Biochemist: The site is a face of β-strands on a bacterial DUF4440 domain-containing protein, where greasy side chains lie among polar and charged ones. How does a nanobody cover the former while accommodating the latter?

The target: MSLTDAEMATLESLEESLWKSETRFDLAHQEKVFAPDFFEFGRSGRKYTRDQLVKAERQPIKAKLPLQDFKIHPLDSKNVLITYISEVLYEELERANRCSVWSLTPDGWQLRFHQGTPIP

The starting nanobody: QVQLQESGGGLVQAGGSLRLSCAASGTISLILFMGWYRQAPGKERELVAGILNVGLTLYADSVKSRFTISRDNAKNTVYLQMNSLKPEDTAVYYCAALLLSKGFTFYWGQGTQVTVSS

In silico complex, binder last:
């Protein structure tokens, strides 16, 4: 189960688009990238639905790019698990372990799940 | 370090049901993903069903609505309920797990044969 270099670069760019205000909060990008059943577990373990995440107010995202320790774990040719460490400046610098699931559809790769767990 | 033990395979007539189990044992860190893969003779191994520790499930189109994956996190065990079995479901079924350990390692079971007769 392997992906081409081009597919891996596409997935890395898609994951990084979640950390850029101009793409994360762009409606056309959200409609393309977020799967219909997308959901996220936030820092407290609370579940957020696709609708809640699309309706979130635009905010600056001060994330370090490129994403650290970025790895793609193919589950099959159409489903991948992505892991990395995020580093985002809120009031203080926060590092977190991140996990995303992307599925390939006829419309391209779509995000099915995201979770971040802050690193103390 | 980690061993995966499959059980529940066998011979069944078309239209029948089987339930596969896979238990993980050994030095177990956090298991991010457990899944069932199958390989028929002359074909590549394919993901049949998978489940993340958070409950997100993935299914191959060919088994959607007929197969159900579930997980007992306390037992580090994943189950595959296979209903409405067809001869094309005949394969060796392998359990796999992706662990959050140094290096993110996939572990594989030895496989269990499922044979569906017409």
């Amino acid at each position: 189960m392997s992906l081409t270099d081009a597919e891996m670069a596409t997935l890395e760019s898609l994951e990084e688009s979640l950390w850029k205000s101009e793409t994360r909060f762009d409606l056309a990008h959200q409609e393309k990238v977020f799967a219909p059943d997308f959901f996220e577990f936030g820092r407290s373990g609370r579940k957020y639905t696709r609708d809640q995440l699309v309706k979130a107010e635009r905010q600056p995202i001060k994330a370090k790019l490129p994403l650290q320790d970025f790895k793609i774990h193919p589950l099959d040719s159409k489903n991948v698990l992505i892991t990395y460490i995020s580093e985002v400046l809120y009031e203080e610098l926060e590092r977190a372990n991140r996990c995303s699931v992307w599925s390939l559809t006829p419309d391209g790769w779509q995000l099915r799940f995201h979770q971040g767990t802050p690193i103390p | 370090q980690v061993q995966l033990q499959e059980s529940g395979g066998g011979l069944v007539q078309a239209g029948g049901s089987l339930r596969l189990s896979c238990a993980a044992s050994g030095t177990i860190s956090l298991i991010l993903f457990m899944g069932w893969y199958r390989q028929a003779p002359g074909k590549e191994r394919e993901l049949v069903a998978g489940i993340l520790n958070v409950g997100l499930t993935l299914y191959a189109d060919s088994v959607k609505s007929r197969f159900t994956i579930s997980r007992d996190n306390a037992k580090n065990t994943v189950y595959l309920q296979m209903n409405s079995l067809k001869p094309e479901d005949t394969a060796v079924y392998y359990c796999a797990a992706l662990l959050l350990s140094k290096g993110f390692t996939f572990y594989w079971g030895q496989g269990t044969q499922v044979t569906v007769s017409s």

Structural biologist: We can ask one step at a time, comparing each variant with the running best. Every structure and binding effect here is a model prediction, not an experimental finding. Numbering is sequential along each chain, without an antibody scheme, and edits are always to the binder.

Biochemist: Take L52→W in CDR2, where the leucine rests against target V101.

Structural biologist: It comes out behind in the prediction. Tryptophan reaches target L75 as well as V101, but the pose shifts, and CDR1 loses its contacts with target L81 and L75. The indole is probably too bulky to fit without moving the nanobody.

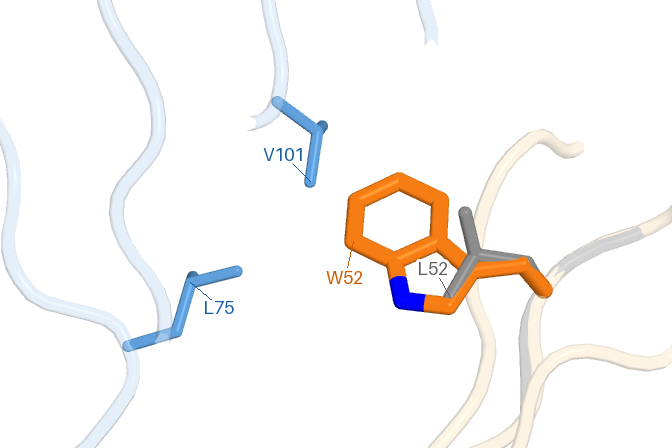
L52→W near target L75 and V101, with the old binder overlaid on the new pose; close-ups show old side chains gray, new ones orange and target residues blue. Each close-up shows one of several predicted models, with close polar atoms joined by dashes; the text goes by what most predictions agree on, which may be fewer bonds.

Biochemist: What about F33→N, V54→Y, L98→R and G103→A? Binder F33 touches target L75, V54 meets target F41 and F113, and L98 meets target H73; G103 has no regular partner.

Structural biologist: That variant is far inferior by the score, with no reliable pose. Making two hydrophobic contact residues polar or charged could be costly, as could enlarging position 54, but the effects cannot be separated.

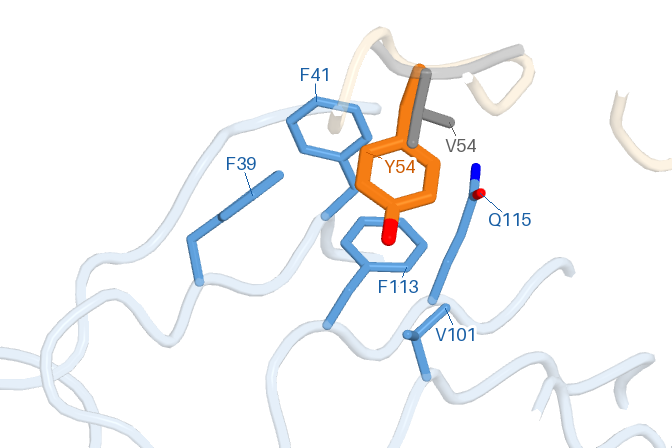
V54→Y overlaid on the earlier pose, near target F39, F41 and F113.

Biochemist: Consider F33→L, L98→E, G103→L and F104→Y. The first three replace the residues just described, and F104, in CDR3, lies against target K71, H73 and T83.

Structural biologist: The calculation strongly disfavors this set and settles on no convincing complex. Glutamate at 98 may be expensive to strip of water, though any of the edits could contribute.

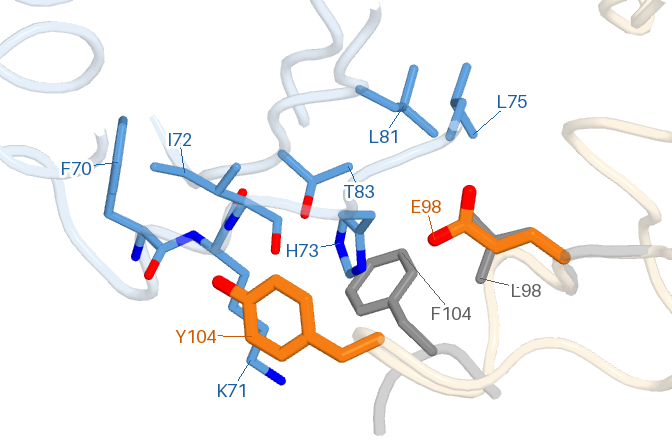
F104→Y and L98→E overlaid on the earlier pose, near target K71, H73 and T83.

Biochemist: And V54→S, L58→T, F104→L and F106→V? Besides the contacts at 54 and 104, these involve binder L58 on target N79 and binder F106 on target L75.

Structural biologist: They come out far behind in the prediction, and the placement is uncertain. Every replacement is smaller, so a loss of hydrophobic surface across CDR2 and CDR3 is a plausible cause.

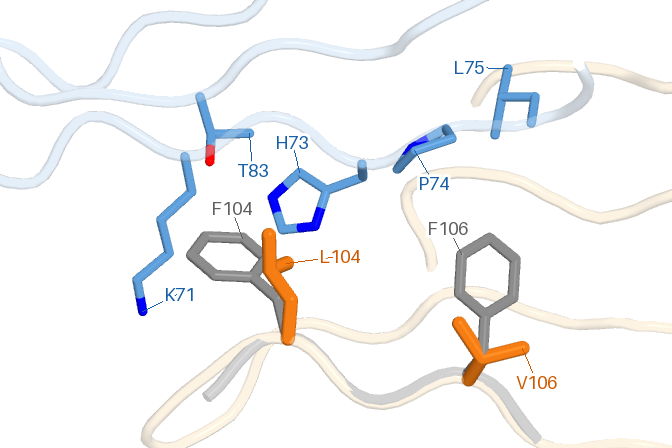
F104→L and F106→V overlaid on the earlier pose, near target H73, L75 and T83.

Biochemist: How do I28→T, L30→S, L52→M and L100→E fare? Of the old residues, only L52 keeps a steady contact, with target V101.

Structural biologist: The variant is superior by the score and becomes the running best. Methionine spans target L81 and V101, and binder L56 gains target R112, although CDR3 loses some contact with target H73 and K71. The other new residues stay off the target. A flexible chain at 52 may fit better, and polar residues suit exposed positions, but no single edit can take the credit.

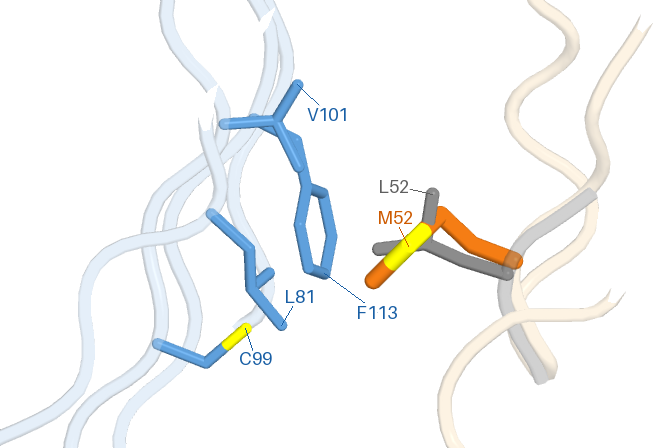
L52→M beside target L81, C99, V101 and F113.

Biochemist: From there, take L32→F, F33→Y, L98→E and F104→Y. Binder L32 touches target L81 and C99, F33 covers target L75, L98 grazes target L81, and F104 meets target H73 and T83.

Structural biologist: This is heavily disfavored by the calculation, with no trustworthy pose to inspect. Crowding in CDR1 or the charge at 98 might be responsible.

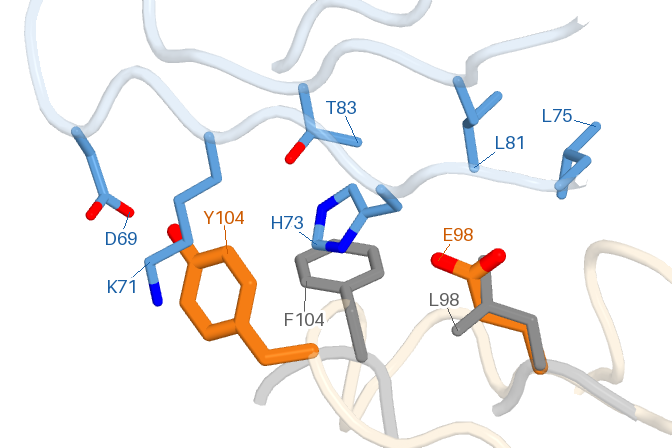
F104→Y and L98→E overlaid on the earlier pose, near target H73, L81 and T83.

Biochemist: What of M52→L, L98→I, G103→A and F106→L? Binder M52 spans target L81 and V101, and F106 sits on target L75. Binder L98 and G103 only brush target L81 and H73, respectively.

Structural biologist: The result is inferior by the score. Leucine at 52 meets target F113 instead, leucine at 106 has no steady contact, and the residues at 98 and 103 make only glancing ones. Thinner coverage of the target's aliphatic patch may explain it.

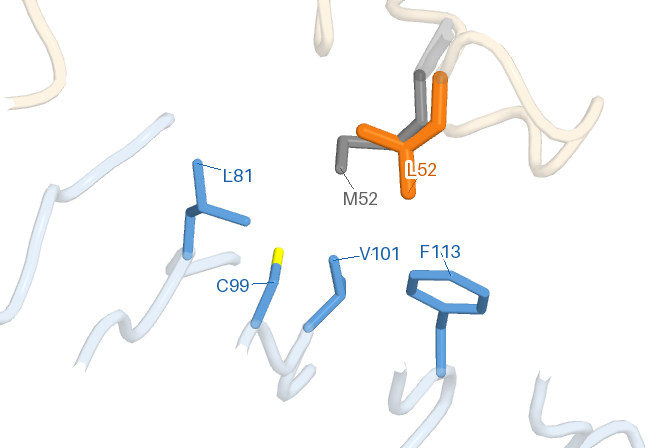
M52→L beside target L81, V101 and F113.

Biochemist: Suppose the only edit is F104→Y, where the ring lies on target H73 and T83.

Structural biologist: It comes out ahead in the prediction and joins the running best. Tyrosine keeps both contacts and adds target L81, while framework W108 loses target M1. A ring with a polar tip probably suits these partly polar neighbors, though no new hydrogen bond appears. So this edit alone does not explain the poor showing of the earlier sets containing it.

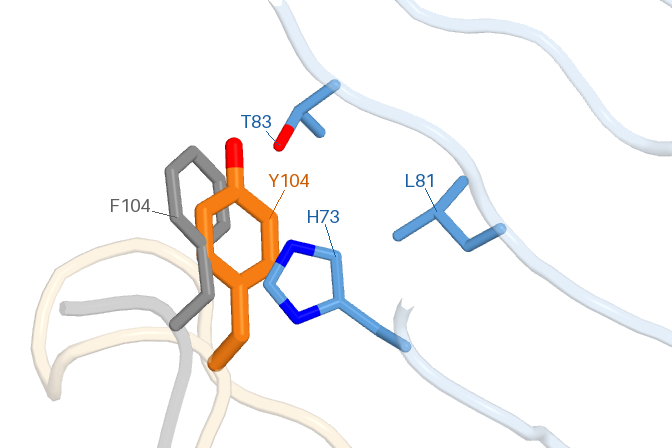
F104→Y beside target H73, L81 and T83.

Biochemist: Then Y104→R, replacing that ring against target H73, L81 and T83?

Structural biologist: The calculation disfavors it. Arginine touches and hydrogen-bonds to target T83 but gives up H73 and L81, and CDR2 loses its contacts with target R112. The new bond apparently cannot replace a broad aromatic face.

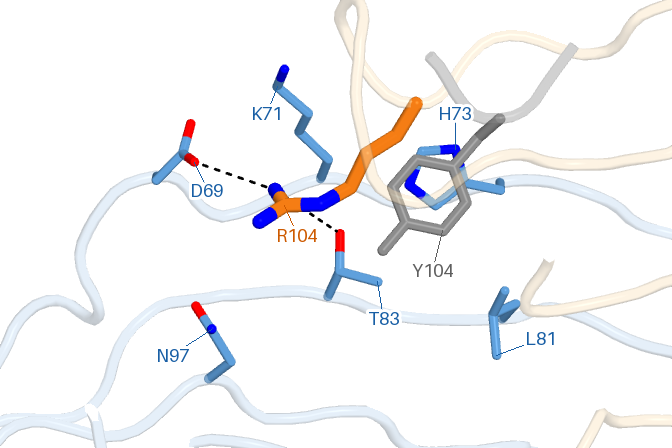
Y104→R beside target K71, H73, L81 and T83.

Biochemist: Take M52→V, T57→L, L58→P and F106→Y. In the running best, M52 touches target V101, the T57 backbone hydrogen-bonds to target R112, L58 meets target N79, and F106 meets target L75.

Structural biologist: By the score, that is far inferior. The pose moves: binder V52 meets target L81 and F113, L57 meets target V101, P58 meets target R112, and Y106 bonds to the backbone of target P74. Meanwhile, binder V54 loses target F113, and L56 loses target F39 and V101. Proline may distort CDR2, though it is not tested alone.

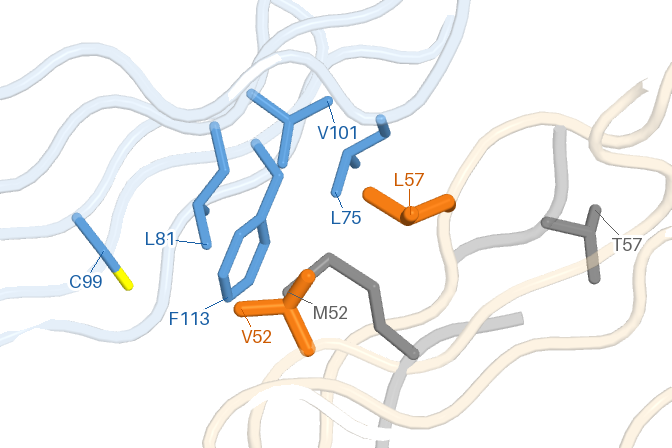
M52→V and T57→L near target L81, V101 and F113.

Biochemist: What does L56→F do? That CDR2 leucine contacts target F39, V101 and R112.

Structural biologist: It is favored by the calculation and is carried forward. Phenylalanine keeps those partners and adds target F113. Nearby, binder V54 gains target Q115 and M52 trades target V101 for L81, while binder T57 loses its hydrogen bond. In CDR3, L98 regains target H73 and Y104 loses target L81. The larger ring likely fills this aromatic corner more fully.

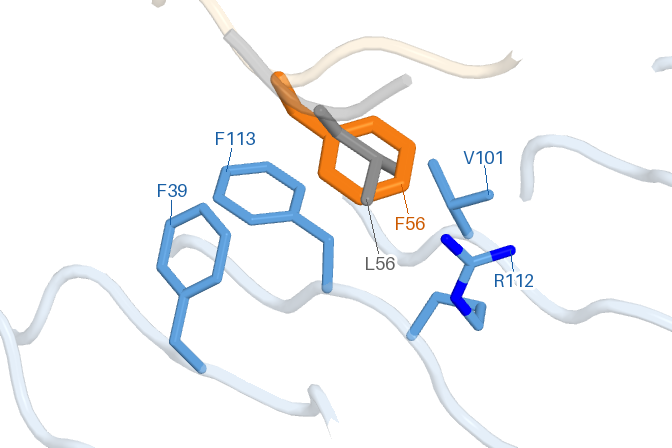
L56→F among target F39, V101, R112 and F113.

Biochemist: Now F56→Y, L58→M, G103→N and Y104→R. Binder F56 has the contacts just given, L58 touches target N79, G103 skims target K71, and Y104 lies on target H73 and T83.

Structural biologist: The combination comes out behind in the prediction. Binder Y56 loses target R112, M58 adds target L75 and V101, and the N103 backbone bonds to target K71. Binder R104 forms a salt bridge with target D69 and hydrogen bonds to its backbone and to T83, but sits near the like-charged K71. That repulsion and the missing ring may outweigh the gains, consistent with Y104→R alone.

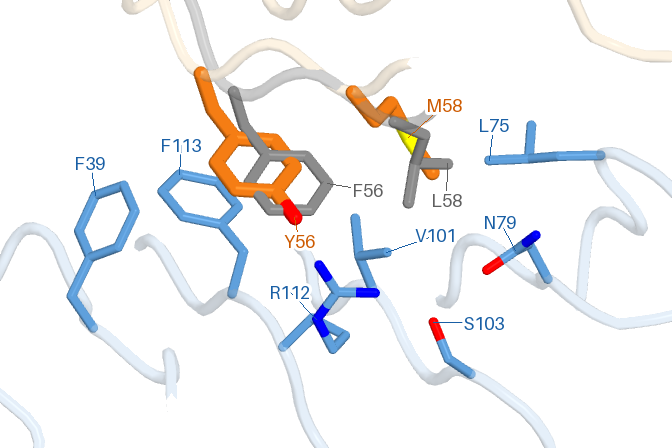
F56→Y and L58→M near target F39, N79, V101 and F113.

Biochemist: How about L58→I, at the contact with target N79?

Structural biologist: The two are about level by the score, so leucine stays. Isoleucine keeps that contact, although binder F106 loses target L75. Similar size and hydrophobicity seem to matter more here than branching.

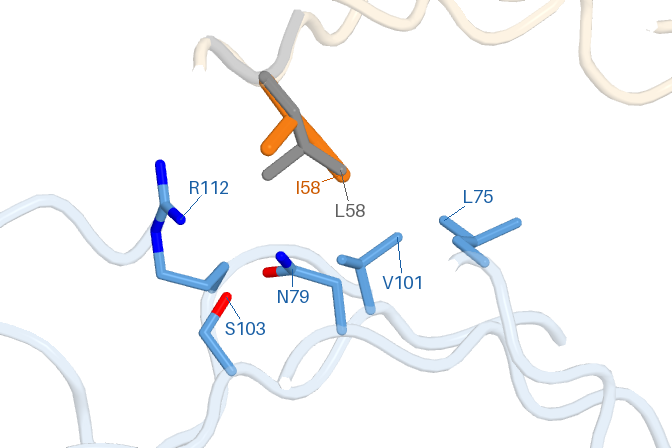
L58→I near target L75, N79 and R112.

Biochemist: And L98→S, where the CDR3 leucine leans on target H73?

Structural biologist: Serine is inferior by the score. It makes no steady contact, presumably because it is too short to cover the histidine ring. Even this modest piece of packing seems to count.

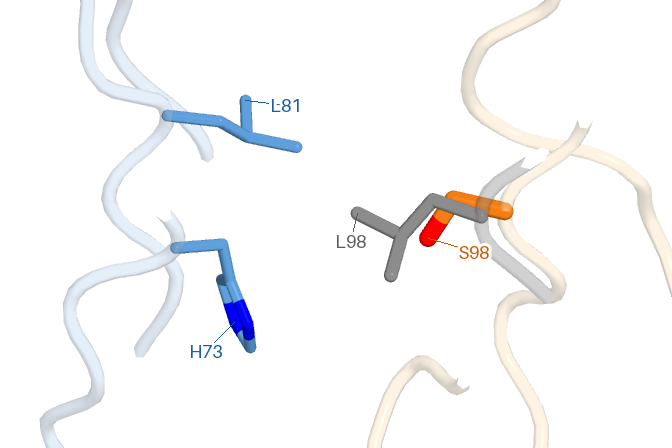
L98→S near target H73 and L81.

Biochemist: What happens with S30→L, at a CDR1 position with no steady target contact?

Structural biologist: The prediction is essentially unchanged, and serine remains. Leucine finds no partner either, and binder F106 again loses target L75. This suggests that L30→S contributed little to the earlier gain.

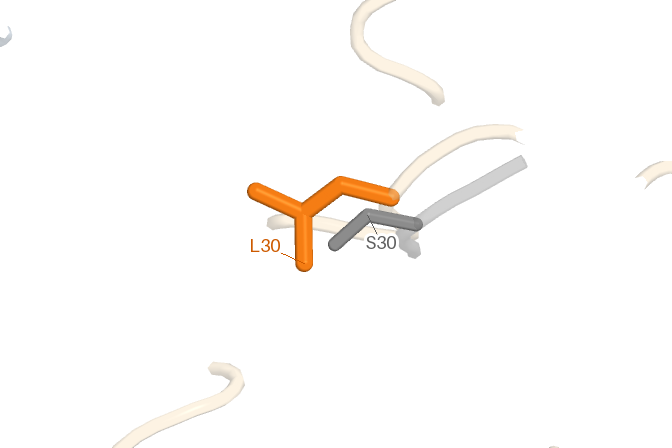
S30→L, with no target residue close enough to be drawn.

Biochemist: Consider F56→L, L58→Y, G103→Q and F106→E. Binder F56 sits among target F39, V101, R112 and F113; the others meet target N79, K71 (barely) and L75, respectively.

Structural biologist: The calculation strongly disfavors them and yields no dependable pose. They undo the favored ring at 56 and put a charge where the binder meets a leucine; both could hurt.

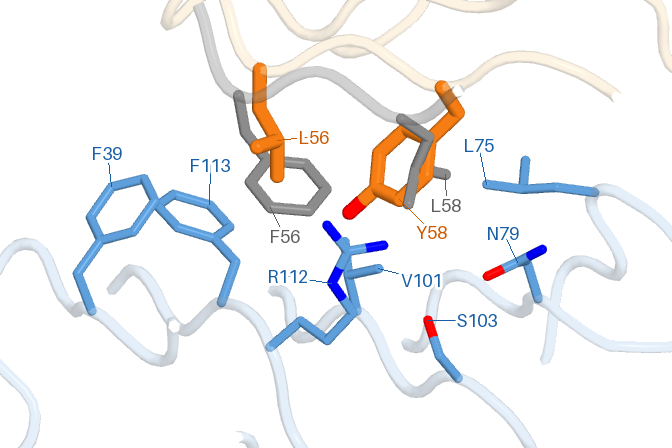
F56→L and L58→Y overlaid on the earlier pose, near target F39, N79 and F113.

Biochemist: Then L58→Y, L98→F, Y104→W and F106→Y? In order, the old residues touch target N79, H73, both H73 and T83, and L75.

Structural biologist: This variant comes out far behind in the prediction. Binder Y58 bonds to target N79 and touches R112, F98 moves to target L75, W104 keeps its partners, and Y106 bonds to the backbone of target P74. Binder K64 also approaches target R112, pairing positive charges. Crowding or repulsion is possible, but the contacts do not clearly explain so large a drop.

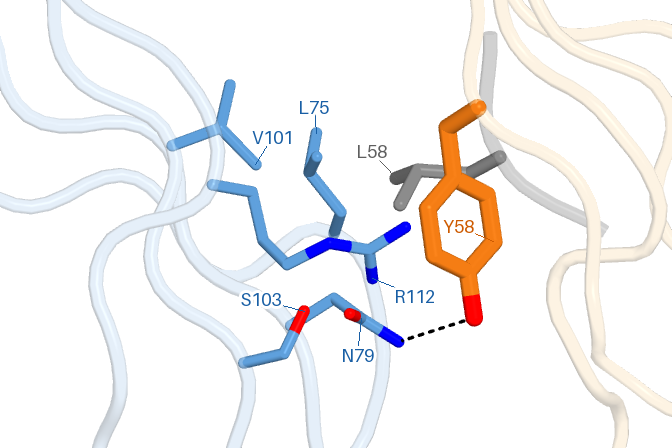
L58→Y near target L75, N79 and R112.

Biochemist: What about L32→I, M52→V, L58→S and L98→Q? Binder L32 and M52 both touch target L81, while L58 and L98 meet target N79 and H73.

Structural biologist: It is far inferior by the score, and no pose is credible. Shorter reach toward target L81 and added polarity at 58 and 98 probably erode the packing together.

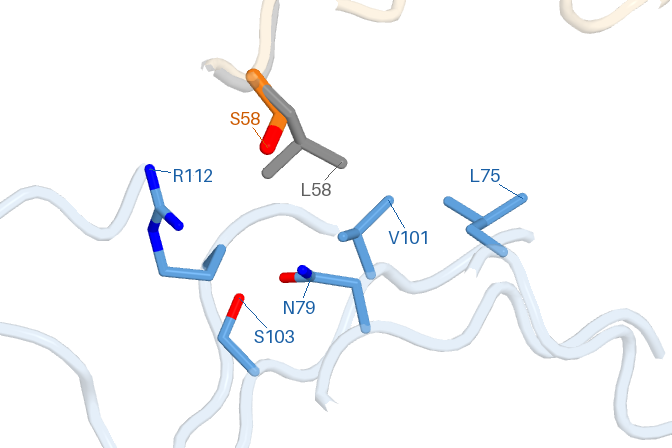
L58→S overlaid on the earlier pose, near target L75, N79 and R112.

Biochemist: And L58→N by itself, replacing the leucine against target N79?

Structural biologist: Asparagine is disfavored by the calculation, despite hydrogen bonds to target N79 and R112. Those groups can already bond with water, so the exchange may gain too little to repay the lost nonpolar packing.

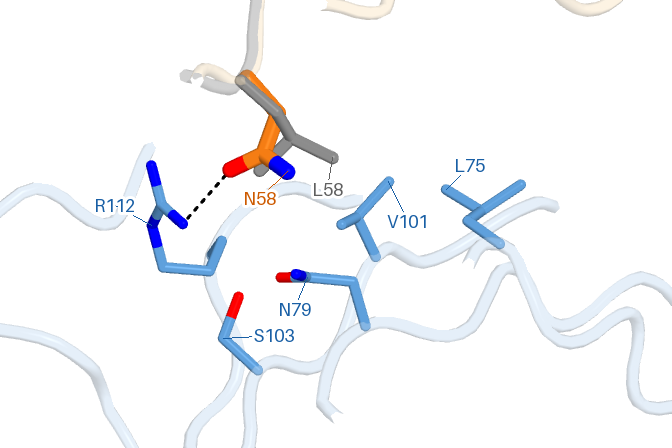
L58→N near target N79, V101 and R112.

Biochemist: Which design is the overall best?

Structural biologist: The one carrying I28→T, L30→S, L52→M, L100→E, F104→Y and L56→F. It comes out far ahead of the start in the prediction, with a confidently modelled interface.

Its sequence: QVQLQESGGGLVQAGGSLRLSCAASGTTSSILFMGWYRQAPGKERELVAGIMNVGFTLYADSVKSRFTISRDNAKNTVYLQMNSLKPEDTAVYYCAALLESKGYTFYWGQGTQVTVSS

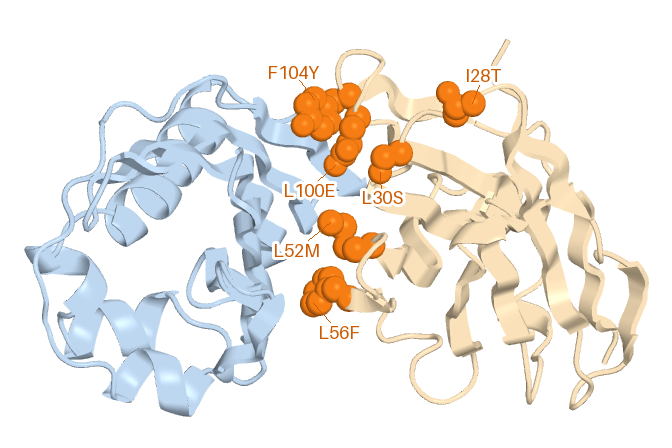
The whole final complex, with the target pale blue, the binder pale orange and side chains that differ from the start as orange spheres.

Biochemist: So what does this target want from a binder?

Structural biologist: The predictions favor broad hydrophobic coverage with two well-placed rings: phenylalanine at binder position 56 against target F39, V101, R112 and F113, and tyrosine at 104 against target H73 and T83. They favor leucine or isoleucine at 58 and leucine over serine at 98. Methionine at 52 fits, though its benefit is never isolated.

The best model also keeps binder L32 on target L81, V54 on target F41, F113 and Q115, and F33, F106 and framework Y37 around target L75, whose backbone Y37 hydrogen-bonds. Framework L47 rests on target D76. Positions 28, 30 and 100, off the interface, tolerate polar residues.

The predictions argue against tryptophan at 52, arginine at 104 and replacing several packing residues at once. On this surface, trading a fitted nonpolar or aromatic side chain for extra hydrogen bonds is not expected to strengthen binding.